A flat groove lined with aromatic and other nonpolar side chains, but ringed by acidic ones, asks two things of a binder at once: a greasy face to fill it and polar or positive groups to satisfy its rim. That is the problem posed by this bacterial protein, an Activator of Hsp90 ATPase homologue 1/2-like C-terminal domain-containing protein. The binder is a minibinder of 70 residues folded into three helices.

The target sequence is: MQNSIEIHALVASDTKKVWDYYTNPIHITKWNFADPSWHCPSAKVNLTKGGTYLARMEAKDGSFGFDFEAIFDEIKEFQFFSYTMTDQRKVTVTFLDNQSNTEVIVKFEPENENPIEMQKDGWQSILNNFKQYVETHS

The starting design is: QSLIALKSALASFVQFLPLYERKIEKYGLSKEALELARRVAAIAGSLSEEAYKLFREFIRIFEKELKEKQ

Predicted structure:
């Protein structure tokens, strides 16, 4: 089994809200960027095995953009899901109920070009933005 | 090392570059390395052979500088 990079966030919210905000396109477009100079103008999620996860990622100045695409492999509502990206790398997202908090754990297979520390920092930055979004919105 | 994988790595690099610039002390990036990174980002949209060559050269330099920081 290939080594994975693991990142986490402790989100001060109940697991049903955290799950909804992570998987619902209306919320995804509000948090799915690492830096404020970027945004996610659209997302589409068919939350079922074999369903598509699409997100448009763009620099706000219009200099670059790309489509994030993945297919869901496994879903256990409010507990975890996994998906496979177009370059065949697997991601697993786990939601652990910790009383009034939810621990979100993301494990992803690294790609072979960027240094591991850069990949970890980039993915962690997005997850931190998710945490802040959930904790500041009802 | 398929072309799909290389495109994905380049896209991630460009997306996270503003974060890397804010974390310049952590990574120990030289002025030269940072300027190369910005040039990579400026031509990434073309997805040309030149963009990939510059990206790979930046990564080589960055990995070397990151090791020297340790």
């Amino acid at each position: 089994m290939q080594n994975s990079i693991e990142i986490h966030a402790l989100v001060a919210s109940d697991t049903k809200k955290v799950w909804d905000y992570y998987t619902n396109p209306i919320h995804i477009t509000k948090w799915n960027f690492a830096d404020p100079s970027w945004h996610c103008p659209s997302a589409k999620v068919n939350l079922t095995k074999g369903g598509t996860y699409l997100a448009r990622m763009e620099a706000k100045d219009g200099s670059f953009g790309f489509d994030f695409e993945a297919i869901f492999d496994e879903i256990k509502e409010f507990q975890f899901f996994s998906y496979t990206m177009t370059d065949q790398r697997k991601v697993t997202v786990t939601f652990l109920d910790n009383q009034s908090n939810t621990e979100v754990i993301v494990k992803f297979e690294p790609e072979n070009e960027n240094p591991i520390e850069m990949q970890k920092d980039g993915w962690q930055s997005i997850l931190n933005n998710f945490k802040q979004y959930v904790e500041t919105h009802s | 090392q398929s072309l799909i994988a290389l495109k994905s790595a380049l896209a991630s690099f460009v997306q996270f570059l503003p974060l890397y610039e804010r974390k310049i002390e952590k990574y120990g990036l030289s002025k030269e390395a940072l300027e190369l990174a910005r040039r990579v980002a400026a031509i990434a949209g073309s997805l040309s052979e030149e963009a990939y060559k510059l990206f790979r050269e930046f990564i080589r330099i960055f990995e070397k500088e990151l090791k020297e920081k340790q």

On the target, W38, M57, F64, F66 and M118 offer nonpolar surface, while D35, D87, E111, E113, E117 and D121 supply negative charge. The binder's helix 1 makes most of the contacts, with helix 3 adding a second strip around E113 to M118. Structures and outcomes alike are computed, by comparing interface scores from a structure prediction model, and none is measured. Each round tests mutations on the best design so far, the baseline.

The first round combines S8N and Q15M, both on helix 1. In the baseline, S8 rests against the target's D87, and Q15 lies against W38 and F66. The predicted effect is neutral, and the baseline stays as it is. N8 now hydrogen-bonds to T86 and D87, and M15 adds M57 to its contacts. Perhaps the extra polar and nonpolar contacts are offset by costs that the contacts do not show.

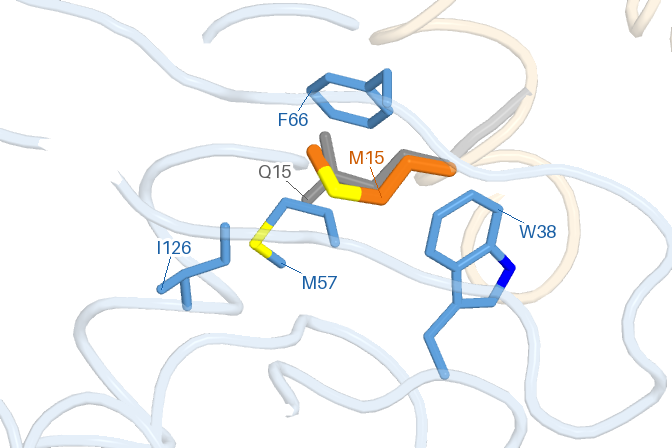
Q15M near the target's W38, M57, F66 and I126, with the old side chain in gray, the new one in orange and the target in blue. The close-ups each come from a single predicted structure, whose polar contacts are dashed; the description keeps to bonds found in a majority of the models.

Next come A5L and F13L, again on helix 1. A5 only grazes the target's D87, whereas F13 lies against M118. The modelled interaction gets much weaker, so neither mutation is kept. L5 and L13 hold the same contacts, but binder L6 loses E113 and Y27 loses M118. Leucine lacks phenylalanine's aromatic ring, which may matter at position 13, though the pair cannot be separated.

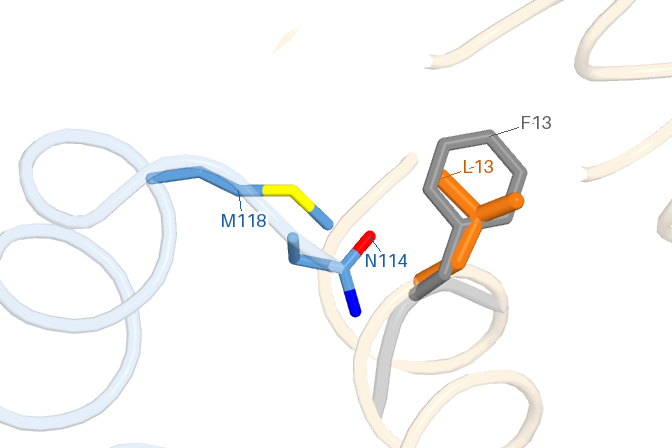
F13L beside the target's N114 and M118.

The following round pairs A9S with F55H. A9, on helix 1, touches the target's E111 and E113, and its backbone hydrogen-bonds to N114; F55, on helix 3, covers part of E113. The predicted effect is strongly negative, and the baseline is unchanged. S9 keeps every one of A9's contacts, but H55 has no lasting contact with the target. Histidine is more polar than phenylalanine and may cover this spot less well.

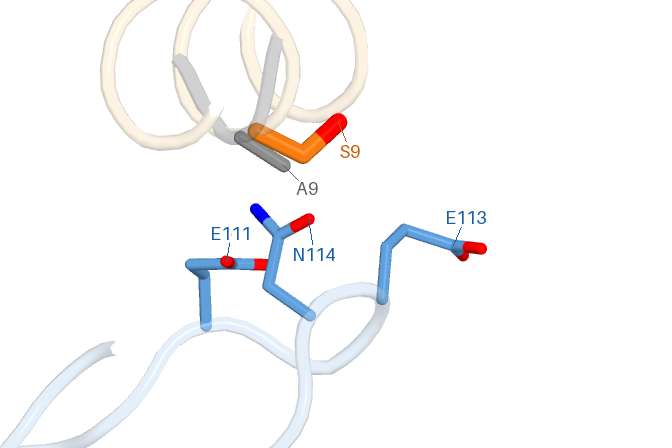
A9S and the target's E111, E113 and N114.

R22V and Y27K alter the far end of helix 1. R22 forms a salt bridge with the target's D35, while Y27 touches E117 and M118 and hydrogen-bonds to D121. The modelled interaction weakens greatly, and both mutations are dropped. The model cannot place this variant reliably, so its new contacts cannot be read. Valine certainly cannot form R22's salt bridge, but how much that contributes is unclear.

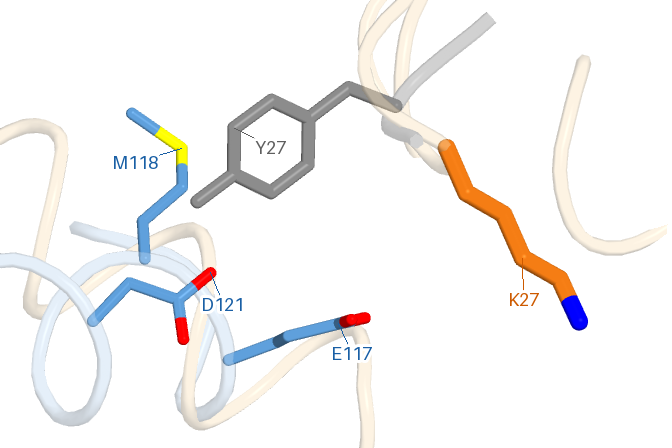
Y27K, laid onto the earlier design's pose, near the target's E117, M118 and D121.

V14I and R22K are gentler changes. V14 sits against the target's F64, and R22 pairs with D35 as before. The predicted effect is plainly negative, so the baseline stands. I14 reaches W38 as well as F64, and K22 preserves the salt bridge. The listed contacts therefore do not explain the loss.

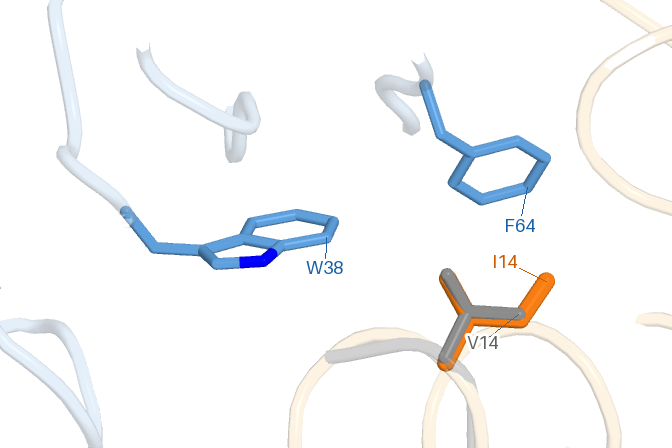
V14I near the target's W38 and F64.

A44F, on helix 2, is tried with F62Y, on helix 3. A44 touches the target's F64, and F62 covers P115 and M118. The modelled interaction becomes far weaker, and the baseline is retained. F44 scarcely meets F64, Y62 loses its steady contacts, and nearby I59 lets go of N114. Tyrosine's added hydroxyl may suit this nonpolar pocket poorly.

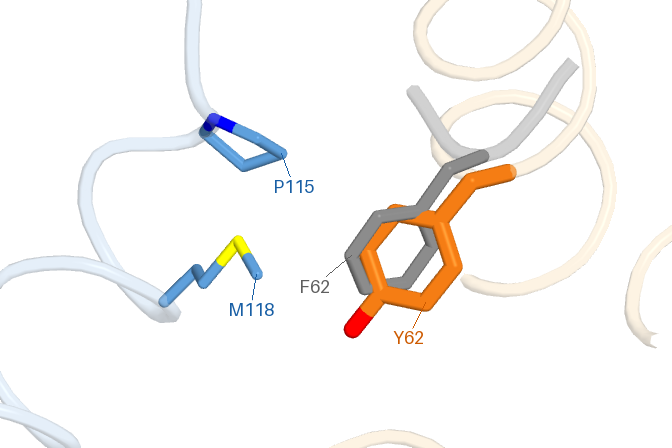
F62Y and the target's P115 and M118.

A11S and F55I come together next. A11, on helix 1, touches the target's F64 and F66; F55 again covers E113. The predicted effect is strongly negative, and neither mutation goes forward. S11 keeps only F66, I55 makes no steady contact, and binder F62 loses P115. A polar serine is a likely mismatch for two aromatic rings.

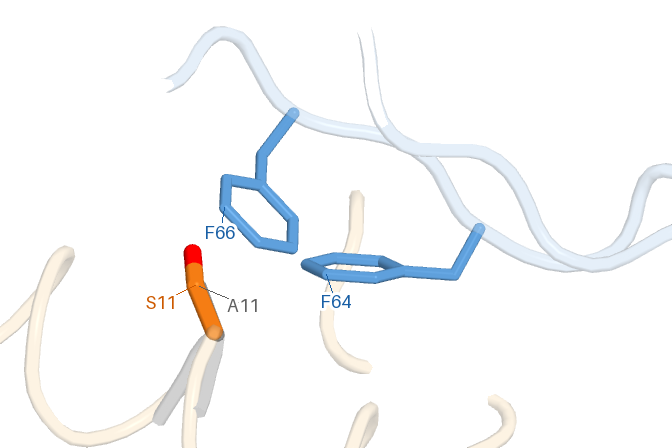
A11S facing the target's F64 and F66.

A9V is now paired with I59L. A9 has its contacts with the target's E111 and E113 and its backbone bond to N114, while I59, on helix 3, touches N114. The modelled interaction gets much weaker, leaving the baseline in place. V9 keeps all of A9's contacts, and L59 moves to E113. Elsewhere, binder L6 loses E113 and Y20 loses its bond to the backbone of M118. Valine's extra bulk may crowd the close helix contact, but this is tentative.

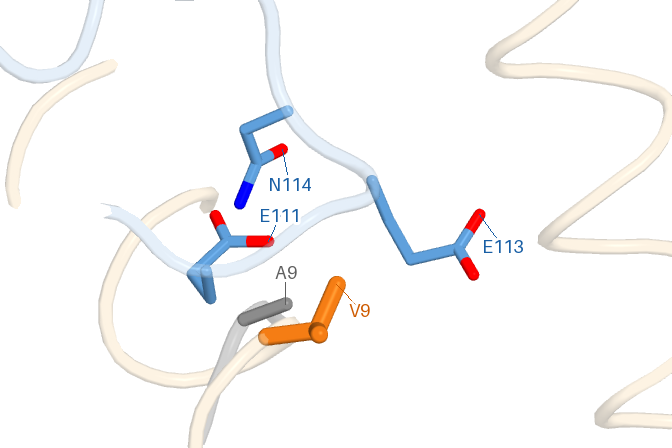
A9V beside the target's E111, E113 and N114.

A44D and F55T follow, at positions whose side chains touch the target's F64 and E113 respectively. The predicted effect is again strongly negative, so both are set aside. D44 only skims S63 and F64, T55 has no steady contact, and binder K26 loses its salt bridge with E117. A charged group beside aromatic F64 is a plausible part of the cost.

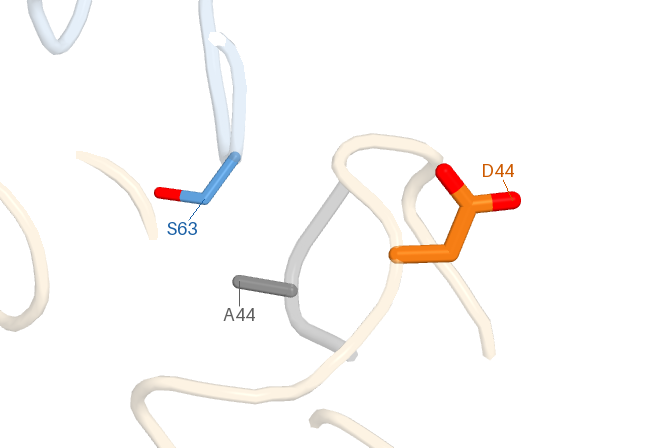
A44D near the target's S63, with the old binder laid onto the new pose.

F13S and L19H both make helix 1 more polar. F13 touches the target's M118, and L19 lies against D121 and S125. The modelled interaction weakens greatly, and the baseline does not change. S13 barely reaches N114 and M118; H19 retains both of L19's contacts, while binder K26 loses its salt bridges with E117 and D121. Small, polar serine probably gives M118 too little nonpolar cover.

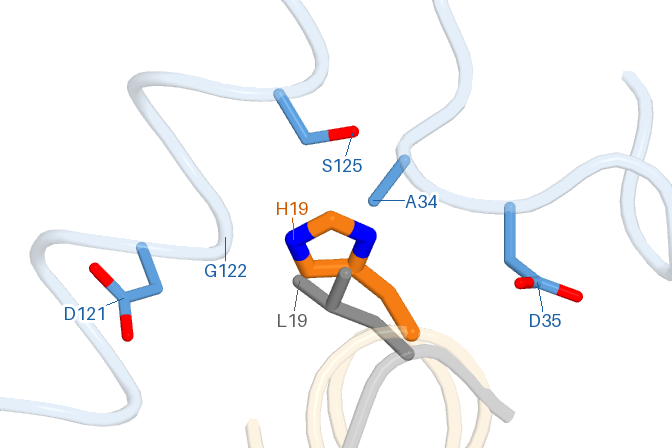
L19H among the target's A34, D35, D121, G122 and S125.

F13I is then joined by R56D, on helix 3. F13 still touches the target's M118, and R56 forms a salt bridge with E113. The predicted effect is strongly negative, and the baseline is kept. I13 shifts to N114, and D56 has no steady contact. Reversing the charge at position 56 places an acid where the target is already acidic, a likely source of repulsion.

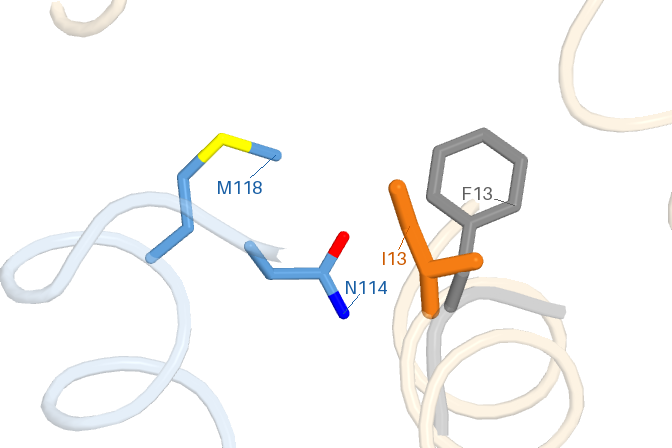
F13I and the target's N114 and M118.

P18E, on helix 1, accompanies I59V, on helix 3. P18 touches the target's D35, and I59 touches N114. The modelled interaction becomes far weaker, so the mutations are not adopted. No reliable placement emerges, and the new contacts stay unknown. E18 would bring negative charge towards D35, which may contribute.

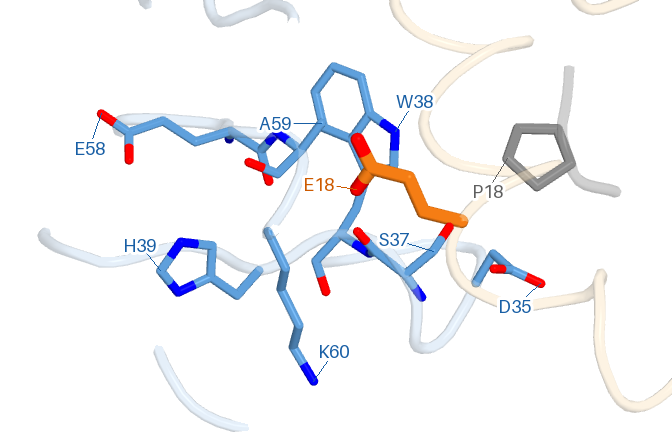
P18E, laid onto the earlier design's pose, near the target's D35, S37, W38, H39, E58, A59 and K60.

S8N returns, this time with R22E. S8 touches the target's D87, and R22 holds its salt bridge with D35. The predicted effect is positive, and both mutations enter the baseline. N8 hydrogen-bonds to T86 and D87, a good match of polar groups. E22 has no steady contact, and binder K23 loses its salt bridge with D121, so the contacts do not explain why giving up a charge pair is tolerated.

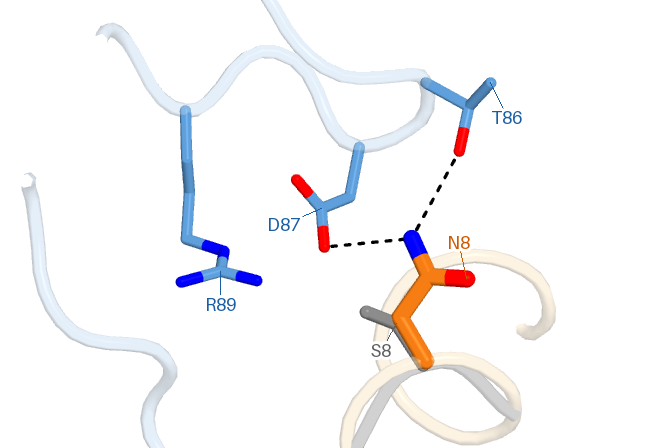
S8N with the target's T86, D87 and R89.

From this new baseline, F16I and Y27I replace two aromatic residues on helix 1. F16 spreads over the target's A34, G122, W123 and I126; Y27 touches E117, M118 and D121 and hydrogen-bonds to D121. The modelled interaction gets much stronger, and both are carried forward. I16 now meets M118, and I27 has no steady contact. Binder V14 gains W38, and the side chain of Q15 hydrogen-bonds to the backbone of A34. The smaller I16 may let its neighbors settle closer.

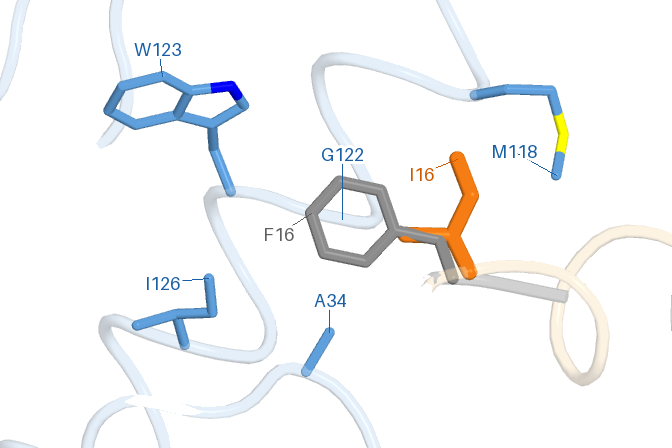
F16I near the target's A34, M118, G122, W123 and I126.

Q15M is combined with I16F, which restores the earlier phenylalanine. In the baseline, Q15 touches the target's A34 and W38 and bonds to A34's backbone, while I16 touches M118. The predicted effect is strongly negative, so Q15 and I16 remain. M15 turns to W38, M57 and F66, and F16 regains A34, G122 and W123 while keeping M118. Methionine cannot replace glutamine's hydrogen bond, and the wider contact of F16 does not make up the difference.

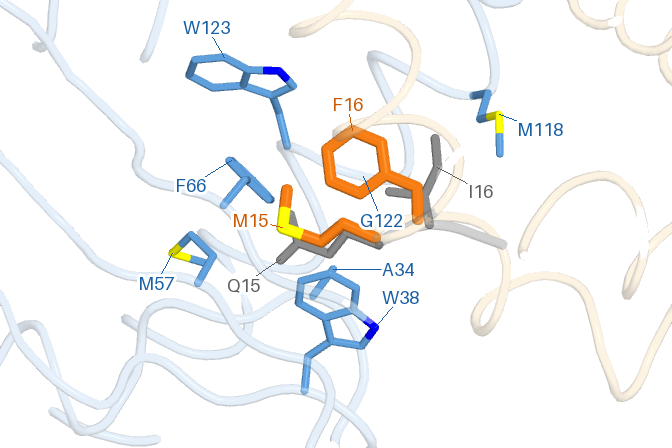
Q15M and I16F against the target's A34, W38, M57, F66, M118, G122 and W123.

G45Q, on helix 2, is tested with F55H. G45 scarcely touches the target's F64, and F55 covers E113 and N114. The modelled interaction weakens greatly, and the baseline holds. Its placement is too uncertain to read contacts. The larger, polar Q45 may be awkward beside F64, but the pair leaves this open.

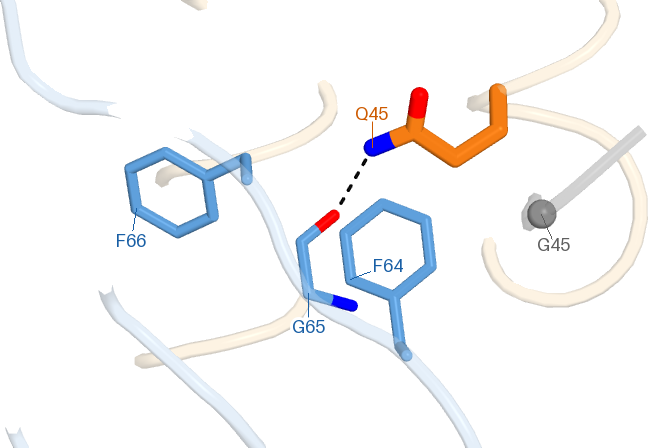
G45Q near the target's F64, G65 and F66.

Q15M and G45Q are then joined. Q15 has its contacts with the target's A34 and W38 and its bond to A34's backbone, and G45 lies at the edge of F64. The predicted effect is strongly negative, and neither is kept. M15 touches W38 and F66, and Q45 does reach F64, yet binder V14 loses W38 and Y20 loses its hydrogen bond to N114. The lost polar bond at A34 is again a likely cost.

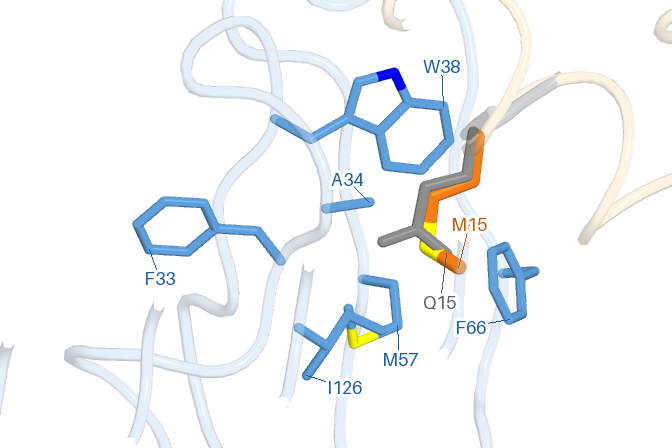
Q15M and the target's F33, A34, W38, M57, F66 and I126.

I16F comes back with F55H. I16 touches the target's M118, and F55 covers E113 and N114. The modelled interaction becomes much weaker, so the baseline is unchanged. F16 again spreads over A34, M118, G122 and W123, and H55 hydrogen-bonds to N114, but Q15 loses A34 and V14 loses W38. The bulkier F16 may displace these neighbors.

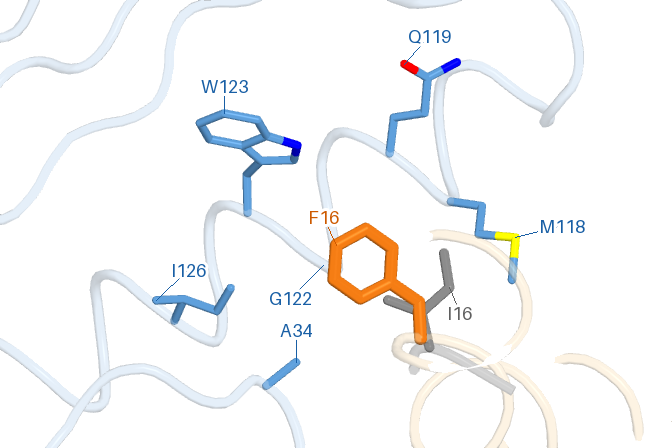
I16F among the target's A34, M118, Q119, G122, W123 and I126.

S12E and Q15M form another pair on helix 1. S12 barely meets the target's N114, while Q15 touches A34 and W38 and bonds to A34's backbone. The predicted effect is strongly negative, and the mutations are rejected. E12 gains a salt bridge with R89 but sits near E111, whose like charge probably offsets some of that benefit. M15 keeps W38 and adds F66, without the bond to A34.

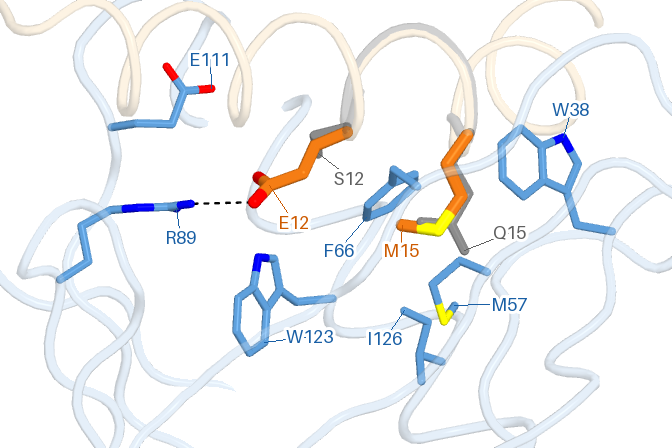
Q15M and S12E near the target's W38, M57, F66, R89, E111, W123 and I126.

The best design overall therefore carries S8N, R22E, F16I and Y27I, and its predicted interaction is much stronger than that of the starting design: QSLIALKNALASFVQILPLYEEKIEKIGLSKEALELARRVAAIAGSLSEEAYKLFREFIRIFEKELKEKQ

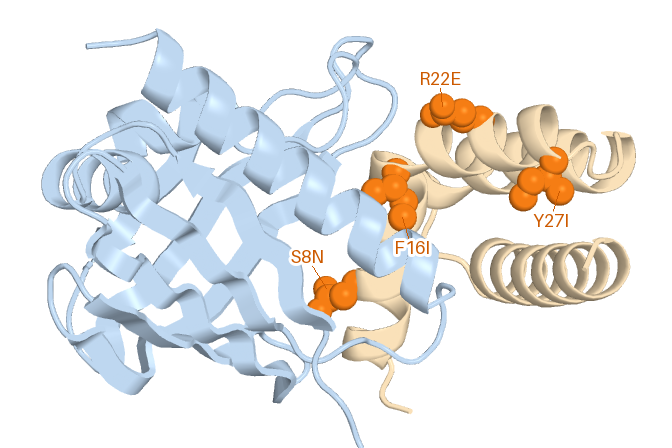
The whole final complex, with the target in pale blue, the binder in pale orange and the changed side chains as orange spheres.

What this target wants, as far as the predictions show, is a close-fitting helix 1 supported by helix 3. Beside the target's F64 and F66, they favor small nonpolar residues at A11 and A44, and V14 reaching W38. At position 15, glutamine suits A34's backbone once I16 is present; methionine is neutral in the starting context but accompanies large losses later. I16 is favored over phenylalanine, although it makes fewer contacts. N8 offers polar partners to T86 and D87, and A9 is best left small.

On helix 3, the predictions favor aromatic F55 by E113 and N114, F62 over P115 and M118, and positive R56 facing E113. Histidine, isoleucine and threonine at position 55 all appear in much weaker variants, and so do leucine, serine and isoleucine at position 13. Acidic groups near the target's acids are generally a risk, yet E22 belongs to an improved pair, so the rule is not absolute. Because the mutations came in pairs, the separate contributions of E22 and I27 remain unsettled, and so do many of the losses.